Side-chain replacements in a minibinder against an Allomuricauda four helix bundle protein

Target, a four helix bundle protein from Allomuricauda, or possibly one domain of it: MEKGFEQIISWKKSRELNKEVYVLTERALFSKDFALRDQMRRASISISSNIAEGYGRKTKKEFIYFLNVAQASCYEVKSQLYLALDINYLDKVEFEKVYGICDEISKTIYGLIKHLENKT

Starting design, a minibinder of 68 residues: MNKHMREEMIMTVVDISEAMGLKTEEEIRALFDRIVYDAFGKYKGIILSEEEKEELFQEVLERLKESQ

The two are predicted to dock like this:
Amino acid sequence: MEKGFEQIISWKKSRELNKEVYVLTERALFSKDFALRDQMRRASISISSNIAEGYGRKTKKEFIYFLNVAQASCYEVKSQLYLALDINYLDKVEFEKVYGICDEISKTIYGLIKHLENKT
Amino acid sequence: MNKHMREEMIMTVVDISEAMGLKTEEEIRALFDRIVYDAFGKYKGIILSEEEKEELFQEVLERLKESQ
């Protein structure tokens, strides 16, 4: 039963991801691939928006549901980052930076879900 | 719309505006309109009246002034 700080941490990290994704997807070739750019931007925002929506719900069960949706969005961003790397929209340094932020968010969400599941 | 969704909308636009170096109200509004329409409207099904959008946009501008 942590205070709201852990929930704030994953949300704060997701805000960082949003910034990095928008900057990343403004790069030359990436910015012209509207389909992938817009999909990645929406998936990234989905992480933070589902954390926020879940936190505003009345029950722990509802919160966990939205955290799982946010987790799925993390996997979506990771998959899209691999694609962007494979087609040379970003280099390995850029990939690892943004992937690392996304991975950290995913682990933080997982920990929060397990914490909430262990309480009644 | 709950308080955390409202805060999420505001801070998403603020954070990205700062990261992209947007300087003019016109640039920030263009970003705001795209994010509200795409990420929250089409994706989350959130529909805002024109009055609600203007109130949120003014808060975005105020937050950007405070972050300087």

The site lies on the target's helices. At one end, Trp11, Ala52 and Tyr55 offer nonpolar surface beside the hydroxyls of Ser48 and Ser49. Further along come Ile45 and the positively charged Arg15 and Lys19, then Tyr22. The binder lays its first helix along this stretch, while its second helix meets the target's Tyr22, Ile45, Ser46 and Asn50. All structures and outcomes here are model predictions, and experiments might show different effects on binding.

Each mutant carries one replacement and is compared with the best design so far, initially the starting design.

Glutamate in place of the binder's Met11 ranks far worse. The methionine lies against the target's Arg15, and although an acid might seem a natural partner for arginine, the mutant has no reliably predicted placement on the target. The position probably needs methionine's nonpolar length more than an opposite charge.

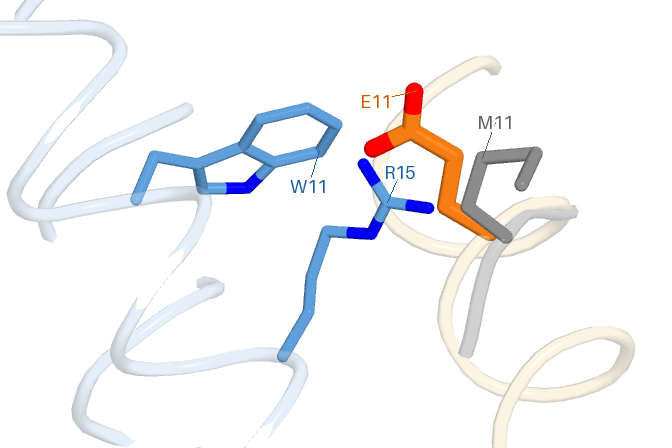
Glutamate (new side chain, orange) in place of Met11 (old side chain, gray), overlaid on the earlier pose, with the target's Trp11 and Arg15 in blue. In every panel, a dashed line is a polar contact in that particular model; only those that persist from model to model count as bonds in the text.

Tryptophan in place of the binder's Asp15 underperforms in silico. The aspartate forms a salt bridge with the target's Arg15 and touches Lys19, whereas the mutant's binding mode is uncertain. A bulky, neutral indole cannot pair with those charges, which may account for the decline.

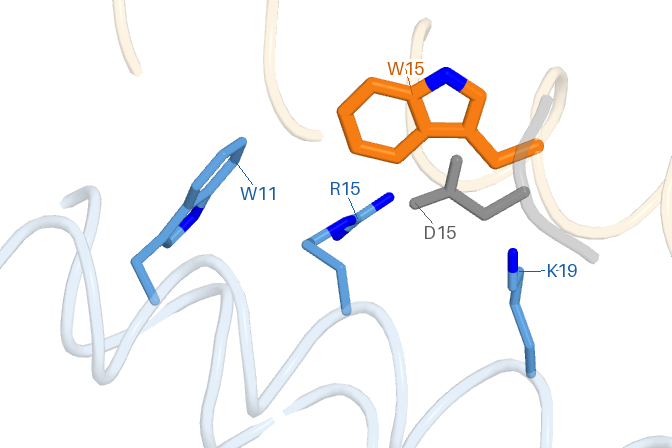
Tryptophan in place of Asp15, with the target's Trp11, Arg15 and Lys19.

With lysine in place of the binder's Glu7, the design scores far below the starting design. The glutamate rests against the target's Trp11, and the mutant cannot be positioned with confidence. That contact alone does not explain the drop, but a positive charge may be unwelcome near a surface that carries Arg15 and Lys19.

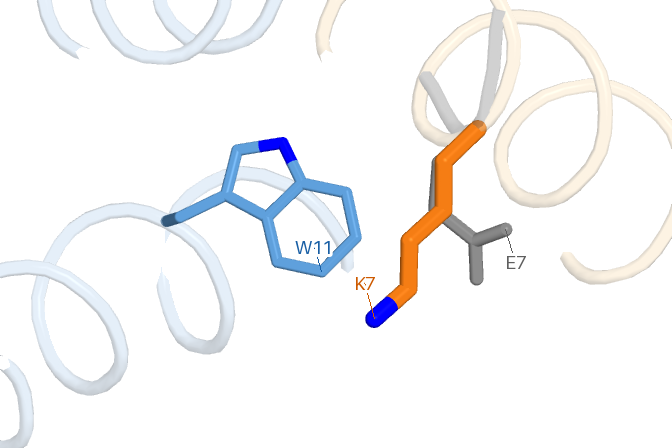
Lysine in place of Glu7, overlaid on the earlier pose beside the target's Trp11.

Phenylalanine in place of the binder's Ile16 is predicted to be very damaging. Isoleucine fits against the target's Asn18 and Tyr22, while the mutant yields no dependable arrangement of the complex. Both side chains are hydrophobic, so shape is the likely problem: a long, rigid ring may not fit where a compact branched group does.

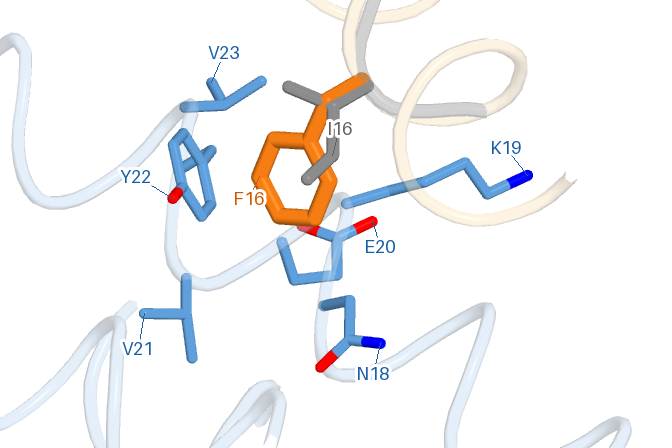
Phenylalanine in place of Ile16, overlaid on the earlier pose, with target residues including Asn18, Lys19 and Tyr22.

Asparagine in place of the binder's Glu8 outperforms the starting design in silico by a wide margin. Glutamate hydrogen-bonds to the target's Trp11 and Ser48 and touches Ser49. Asparagine keeps those bonds, adds one to Ser49, and sits against Trp11 and Ala52. A short amide can both donate and accept hydrogen bonds, and it plausibly avoids the cost of burying a charge among neutral residues. This mutant becomes the best design so far, and Asn8 is carried forward.

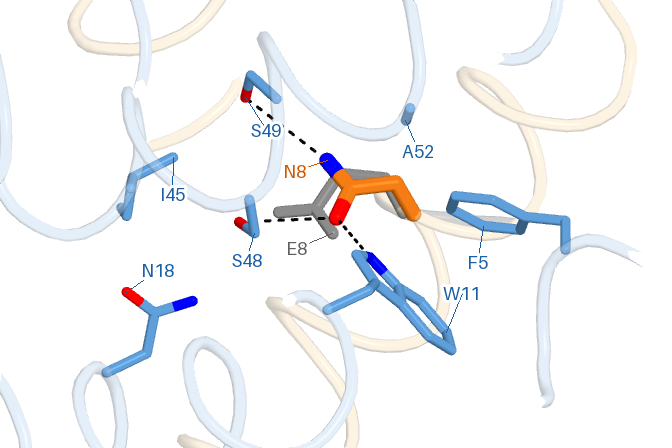
Asparagine in place of Glu8, with target residues including Trp11, Ser48, Ser49 and Ala52.

Arginine in place of the binder's new Asn8 ranks far worse. Asparagine's hydrogen bonds to the target's Trp11, Ser48 and Ser49 give way to a complex with no trustworthy geometry. Arginine is a good hydrogen-bond donor, but it is probably too long and too charged for this spot.

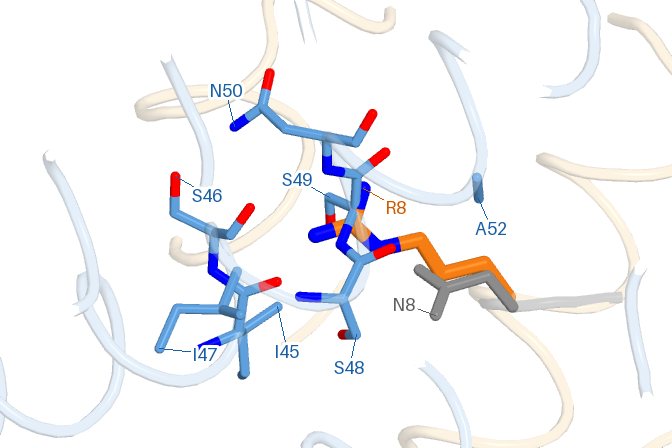
Arginine in place of Asn8, overlaid on the earlier pose, with target residues including Ile45, Ser48, Ser49 and Ala52.

Phenylalanine in place of the binder's His4 is predicted to be advantageous. In the Asn8 design, histidine touches the target's Phe5 and Tyr55, whereas phenylalanine settles against Trp11, Ala52 and Tyr55. A nonpolar ring seems a better match for this largely aromatic patch than a polar imidazole. The design improves even though the binder's Asn8 loses its bond to the target's Ser49. Phe4 joins Asn8 in the best design so far.

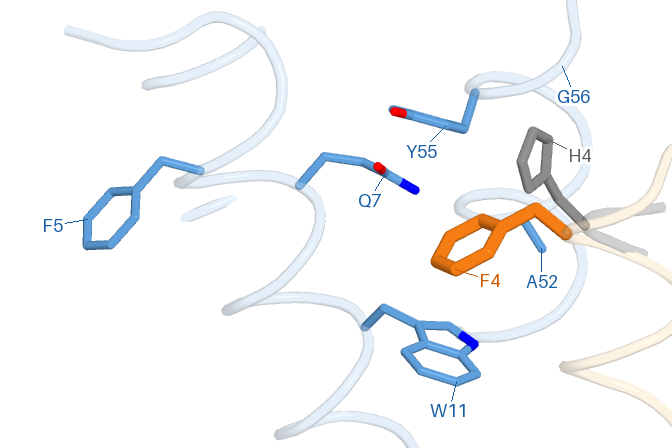
Phenylalanine in place of His4, with target residues including Phe5, Trp11, Ala52 and Tyr55.

Phenylalanine in place of the binder's Tyr43, on the second helix, is predicted to be tolerated, with little change either way. Tyrosine touches the target's Arg42 and Ser46, and without the hydroxyl the ring keeps only Arg42. The hydroxyl and the Ser46 contact appear to contribute little. With nothing gained, Tyr43 stays.

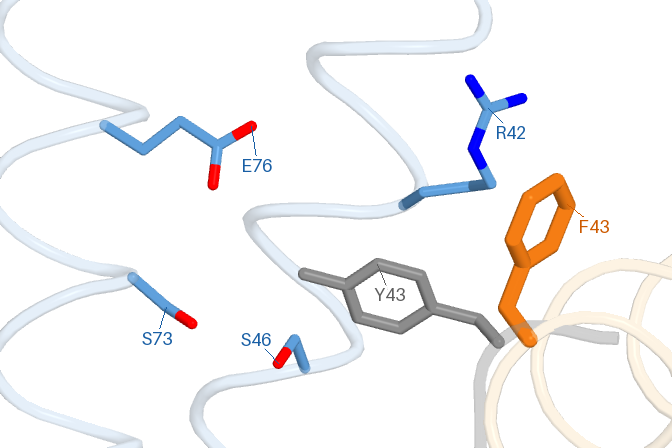
Phenylalanine in place of Tyr43, with the target's Arg42, Ser46, Ser73 and Glu76.

Tyrosine in place of the binder's Leu31 ranks about level with the best design so far. Leucine only grazes the target's Tyr22, and the larger ring makes fuller contact. Elsewhere, the binder's Met20 reaches the target's Val23, but the binder's Ile16 loses the target's Asn18. The gains and losses may cancel, and the replacement is not kept.

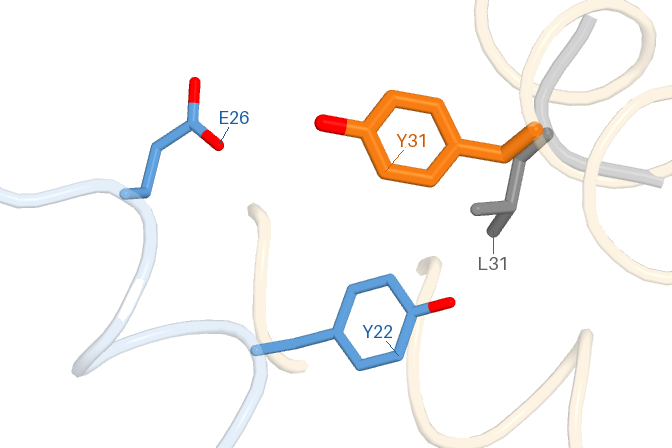
Tyrosine in place of Leu31, with the target's Tyr22 and Glu26.

Glutamine in place of the binder's Phe40 is predicted to be harmless, though no improvement. The ring leans on the target's Ile45, while glutamine makes no lasting contact with the target. This hydrophobic contact seems dispensable, perhaps because the binder's Thr12 and Ala39 also cover Ile45. Phe40 is retained.

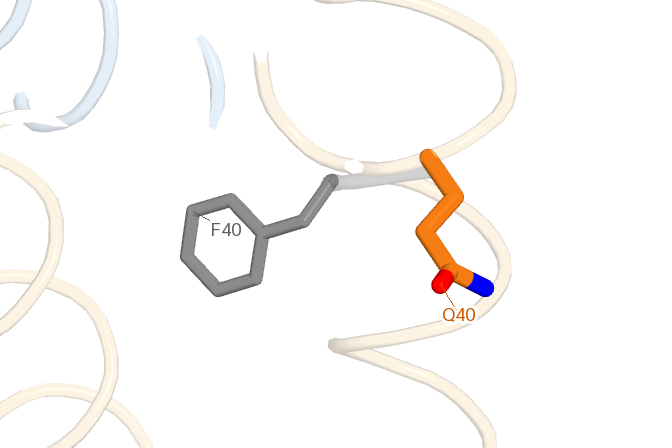
Glutamine in place of Phe40, with the earlier binder overlaid on the new pose and no target residue near enough to be drawn.

Serine in place of the binder's Glu7 scores neither clearly above nor below the best design so far. The contact with the target's Trp11 disappears, and serine merely brushes the target's Met1. Position 7 therefore seems to need neither that contact nor a negative charge, which suggests that lysine's trouble comes from the positive charge or length it adds. Glu7 stays.

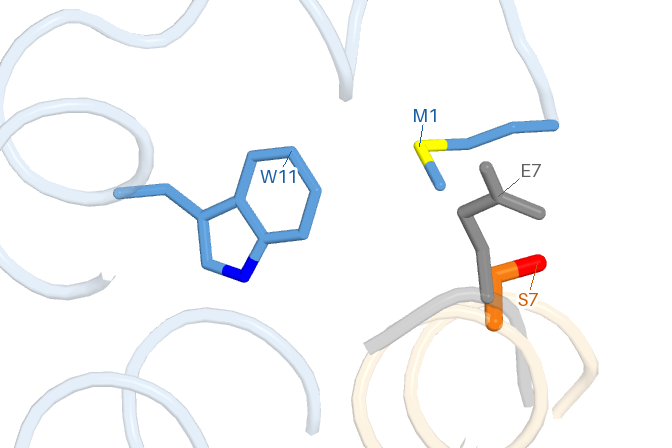
Serine in place of Glu7, with the target's Met1 and Trp11.

Alanine in place of the binder's Asp15 is predicted to be very harmful. It still touches the target's Lys19, but both the salt bridge and the side-by-side contact with Arg15 are gone. Since a small side chain suffers here as well as tryptophan, the missing carboxylate is a likelier common cause than crowding.

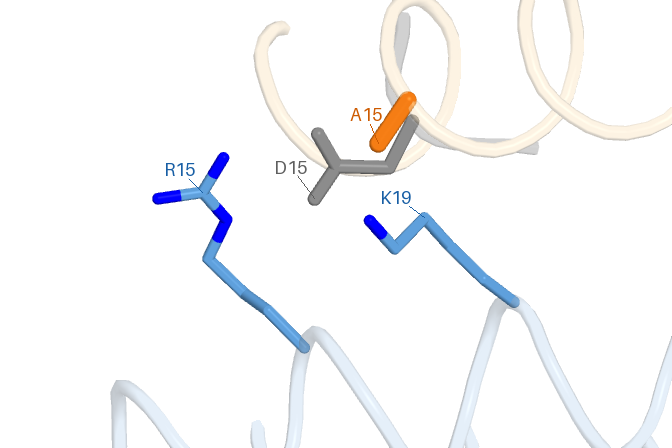
Alanine in place of Asp15, with the target's Arg15 and Lys19.

Tryptophan in place of the binder's Phe4 ranks about the same. The indole keeps the contacts with the target's Ala52 and Tyr55 but loses the one with Trp11. The patch apparently accepts either large aromatic ring without rewarding the extra size, and Phe4 remains.

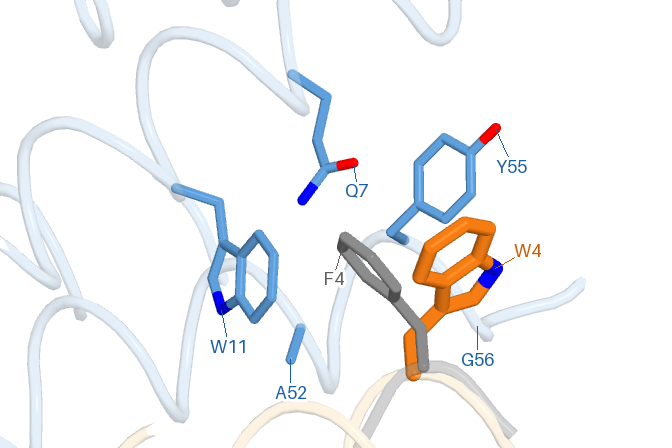
Tryptophan in place of Phe4, with target residues including Trp11, Ala52 and Tyr55.

With leucine in place of the binder's Ala19, the design underperforms in silico. Alanine touches the target's Lys19, and leucine reaches Val23 as well. At the far end of the helix, the binder's Lys3 gains a salt bridge to the target's Glu2. However, the binder's Asp15 lies less closely against the target's Arg15, and the binder's Phe4 and Glu7 lose the target's Trp11. The added bulk may disturb how the helix sits, costing more than the new contacts return.

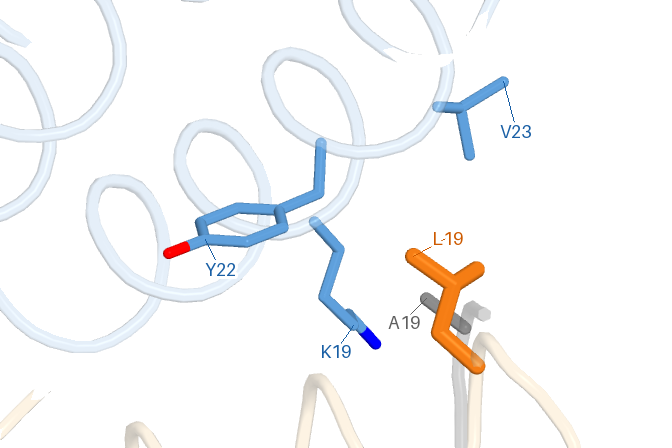
Leucine in place of Ala19, with the target's Lys19, Tyr22 and Val23.

Aspartate in place of the binder's Ile16 scores far below the best design so far. Where isoleucine nestles against the target's Asn18 and Tyr22, the mutant gives no convincing bound structure. A carboxylate would be costly to shield from water there. Together with the phenylalanine result, this suggests that the position needs both nonpolar character and a compact shape.

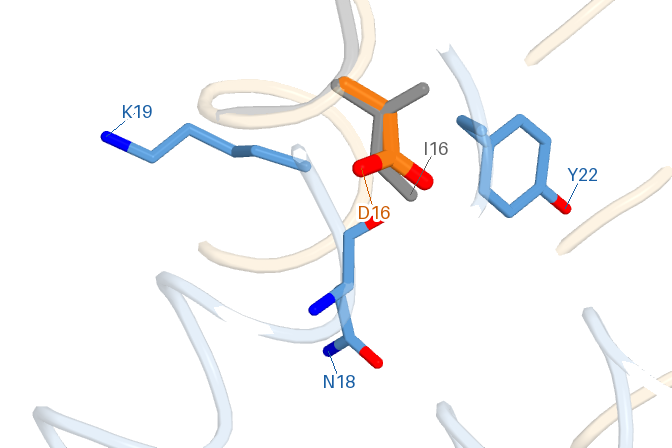
Aspartate in place of Ile16, overlaid on the earlier pose, with the target's Asn18, Lys19 and Tyr22.

Phenylalanine in place of the binder's Asp15 ranks far worse. The ring lies against the target's Arg15, but the salt bridge and the Lys19 contact are lost. Aromatic rings can interact favorably with arginine, yet here that appears to be a poor substitute for a charge pair, in keeping with the tryptophan and alanine mutants.

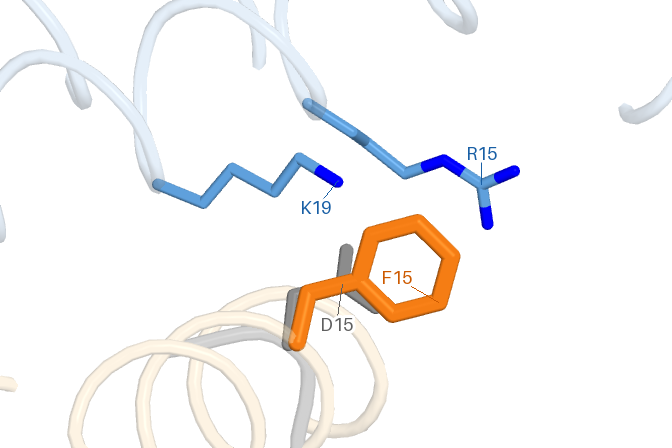
Phenylalanine in place of Asp15, with the target's Arg15 and Lys19.

Tyrosine in place of the binder's Asn8 is predicted to be highly damaging. It touches the target's Trp11, Ser48, Ser49 and Ala52 and hydrogen-bonds to the backbone of Ile45, but gives up asparagine's bonds to Trp11 and Ser48. The binder shifts, its Phe4 leaves the target's Trp11 and Ala52, and its Arg34 comes near the target's like-charged Arg42. The ring probably fits only by displacing the helix.

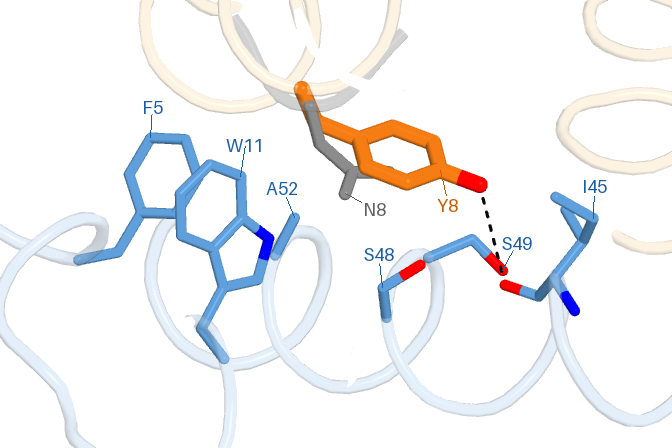
Tyrosine in place of Asn8, with target residues including Trp11, Ile45, Ser48 and Ala52.

Aspartate in place of the binder's Asn8 underperforms badly in silico. Asparagine bonds to the target's Trp11 and Ser48, whereas the mutant has no well-defined position on the target. The two side chains are almost identical in size, so the likely cause is the added charge or the loss of the amide's hydrogen-bond donor. That reading also fits asparagine's advantage over the original glutamate.

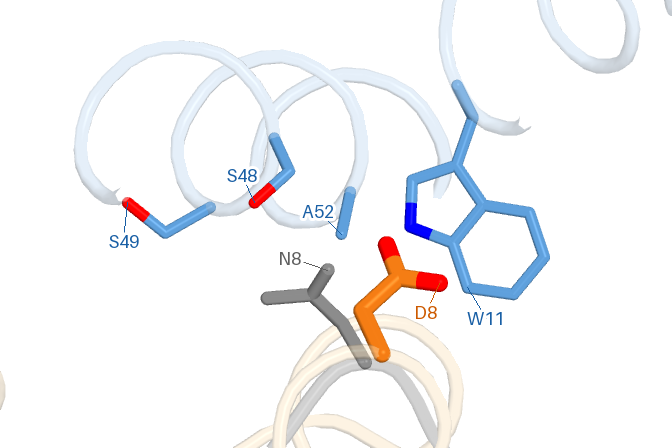
Aspartate in place of Asn8, overlaid on the earlier pose, with the target's Trp11, Ser48, Ser49 and Ala52.

Tryptophan in place of the binder's Asn8 scores far below the best design so far. The indole spreads across the target's Trp11, Ile45, Ser48, Ser49 and Ala52 and keeps a hydrogen bond to Ser48, but not to Trp11. Meanwhile the binder's Thr12 loses the target's Ile45, its Ile35 loses Tyr22, and its Arg34 approaches Arg42. As with tyrosine, a large ring seems to gain local contact at the expense of the wider fit.

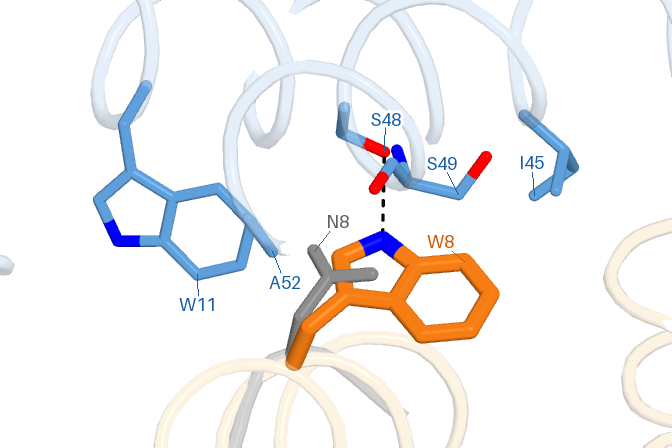
Tryptophan in place of Asn8, with the target's Trp11, Ile45, Ser48, Ser49 and Ala52.

The best design overall has asparagine in place of Glu8 and phenylalanine in place of His4. It ranks far better than the starting design, and its interface is predicted with confidence.

Final design: MNKFMRENMIMTVVDISEAMGLKTEEEIRALFDRIVYDAFGKYKGIILSEEEKEELFQEVLERLKESQ

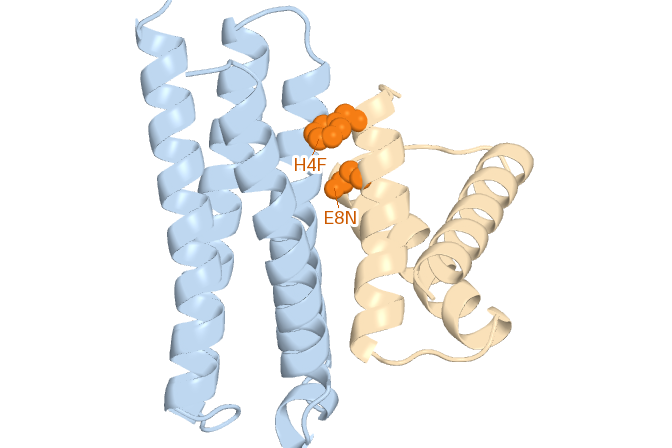
The whole final complex, with the target in pale blue, the binder in pale orange, and Phe4 and Asn8 as orange spheres.

The predictions favor a binder whose first helix fits this site closely. At binder position 8 they favor a small, neutral amide that hydrogen-bonds to the target's Trp11 and Ser48, over acids, arginine or large rings. Position 4 does best with a large aromatic side chain against the target's Ala52 and Tyr55, phenylalanine and tryptophan being about equal. The target's Arg15 is best met by methionine at position 11 and by an aspartate salt bridge from position 15. Position 16 calls for a compact hydrophobic residue such as isoleucine against the target's Asn18 and Tyr22, and position 19 does better with alanine than with leucine.

The models are more permissive at binder positions 31, 40 and 43 on the second helix, though each is tried with only one alternative, and at position 7, which accepts serine. They advise against lysine at position 7, an acid at 8, 11 or 16, removing the acid at 15, and added bulk at 8, 16 or 19, even where that bulk touches more of the target.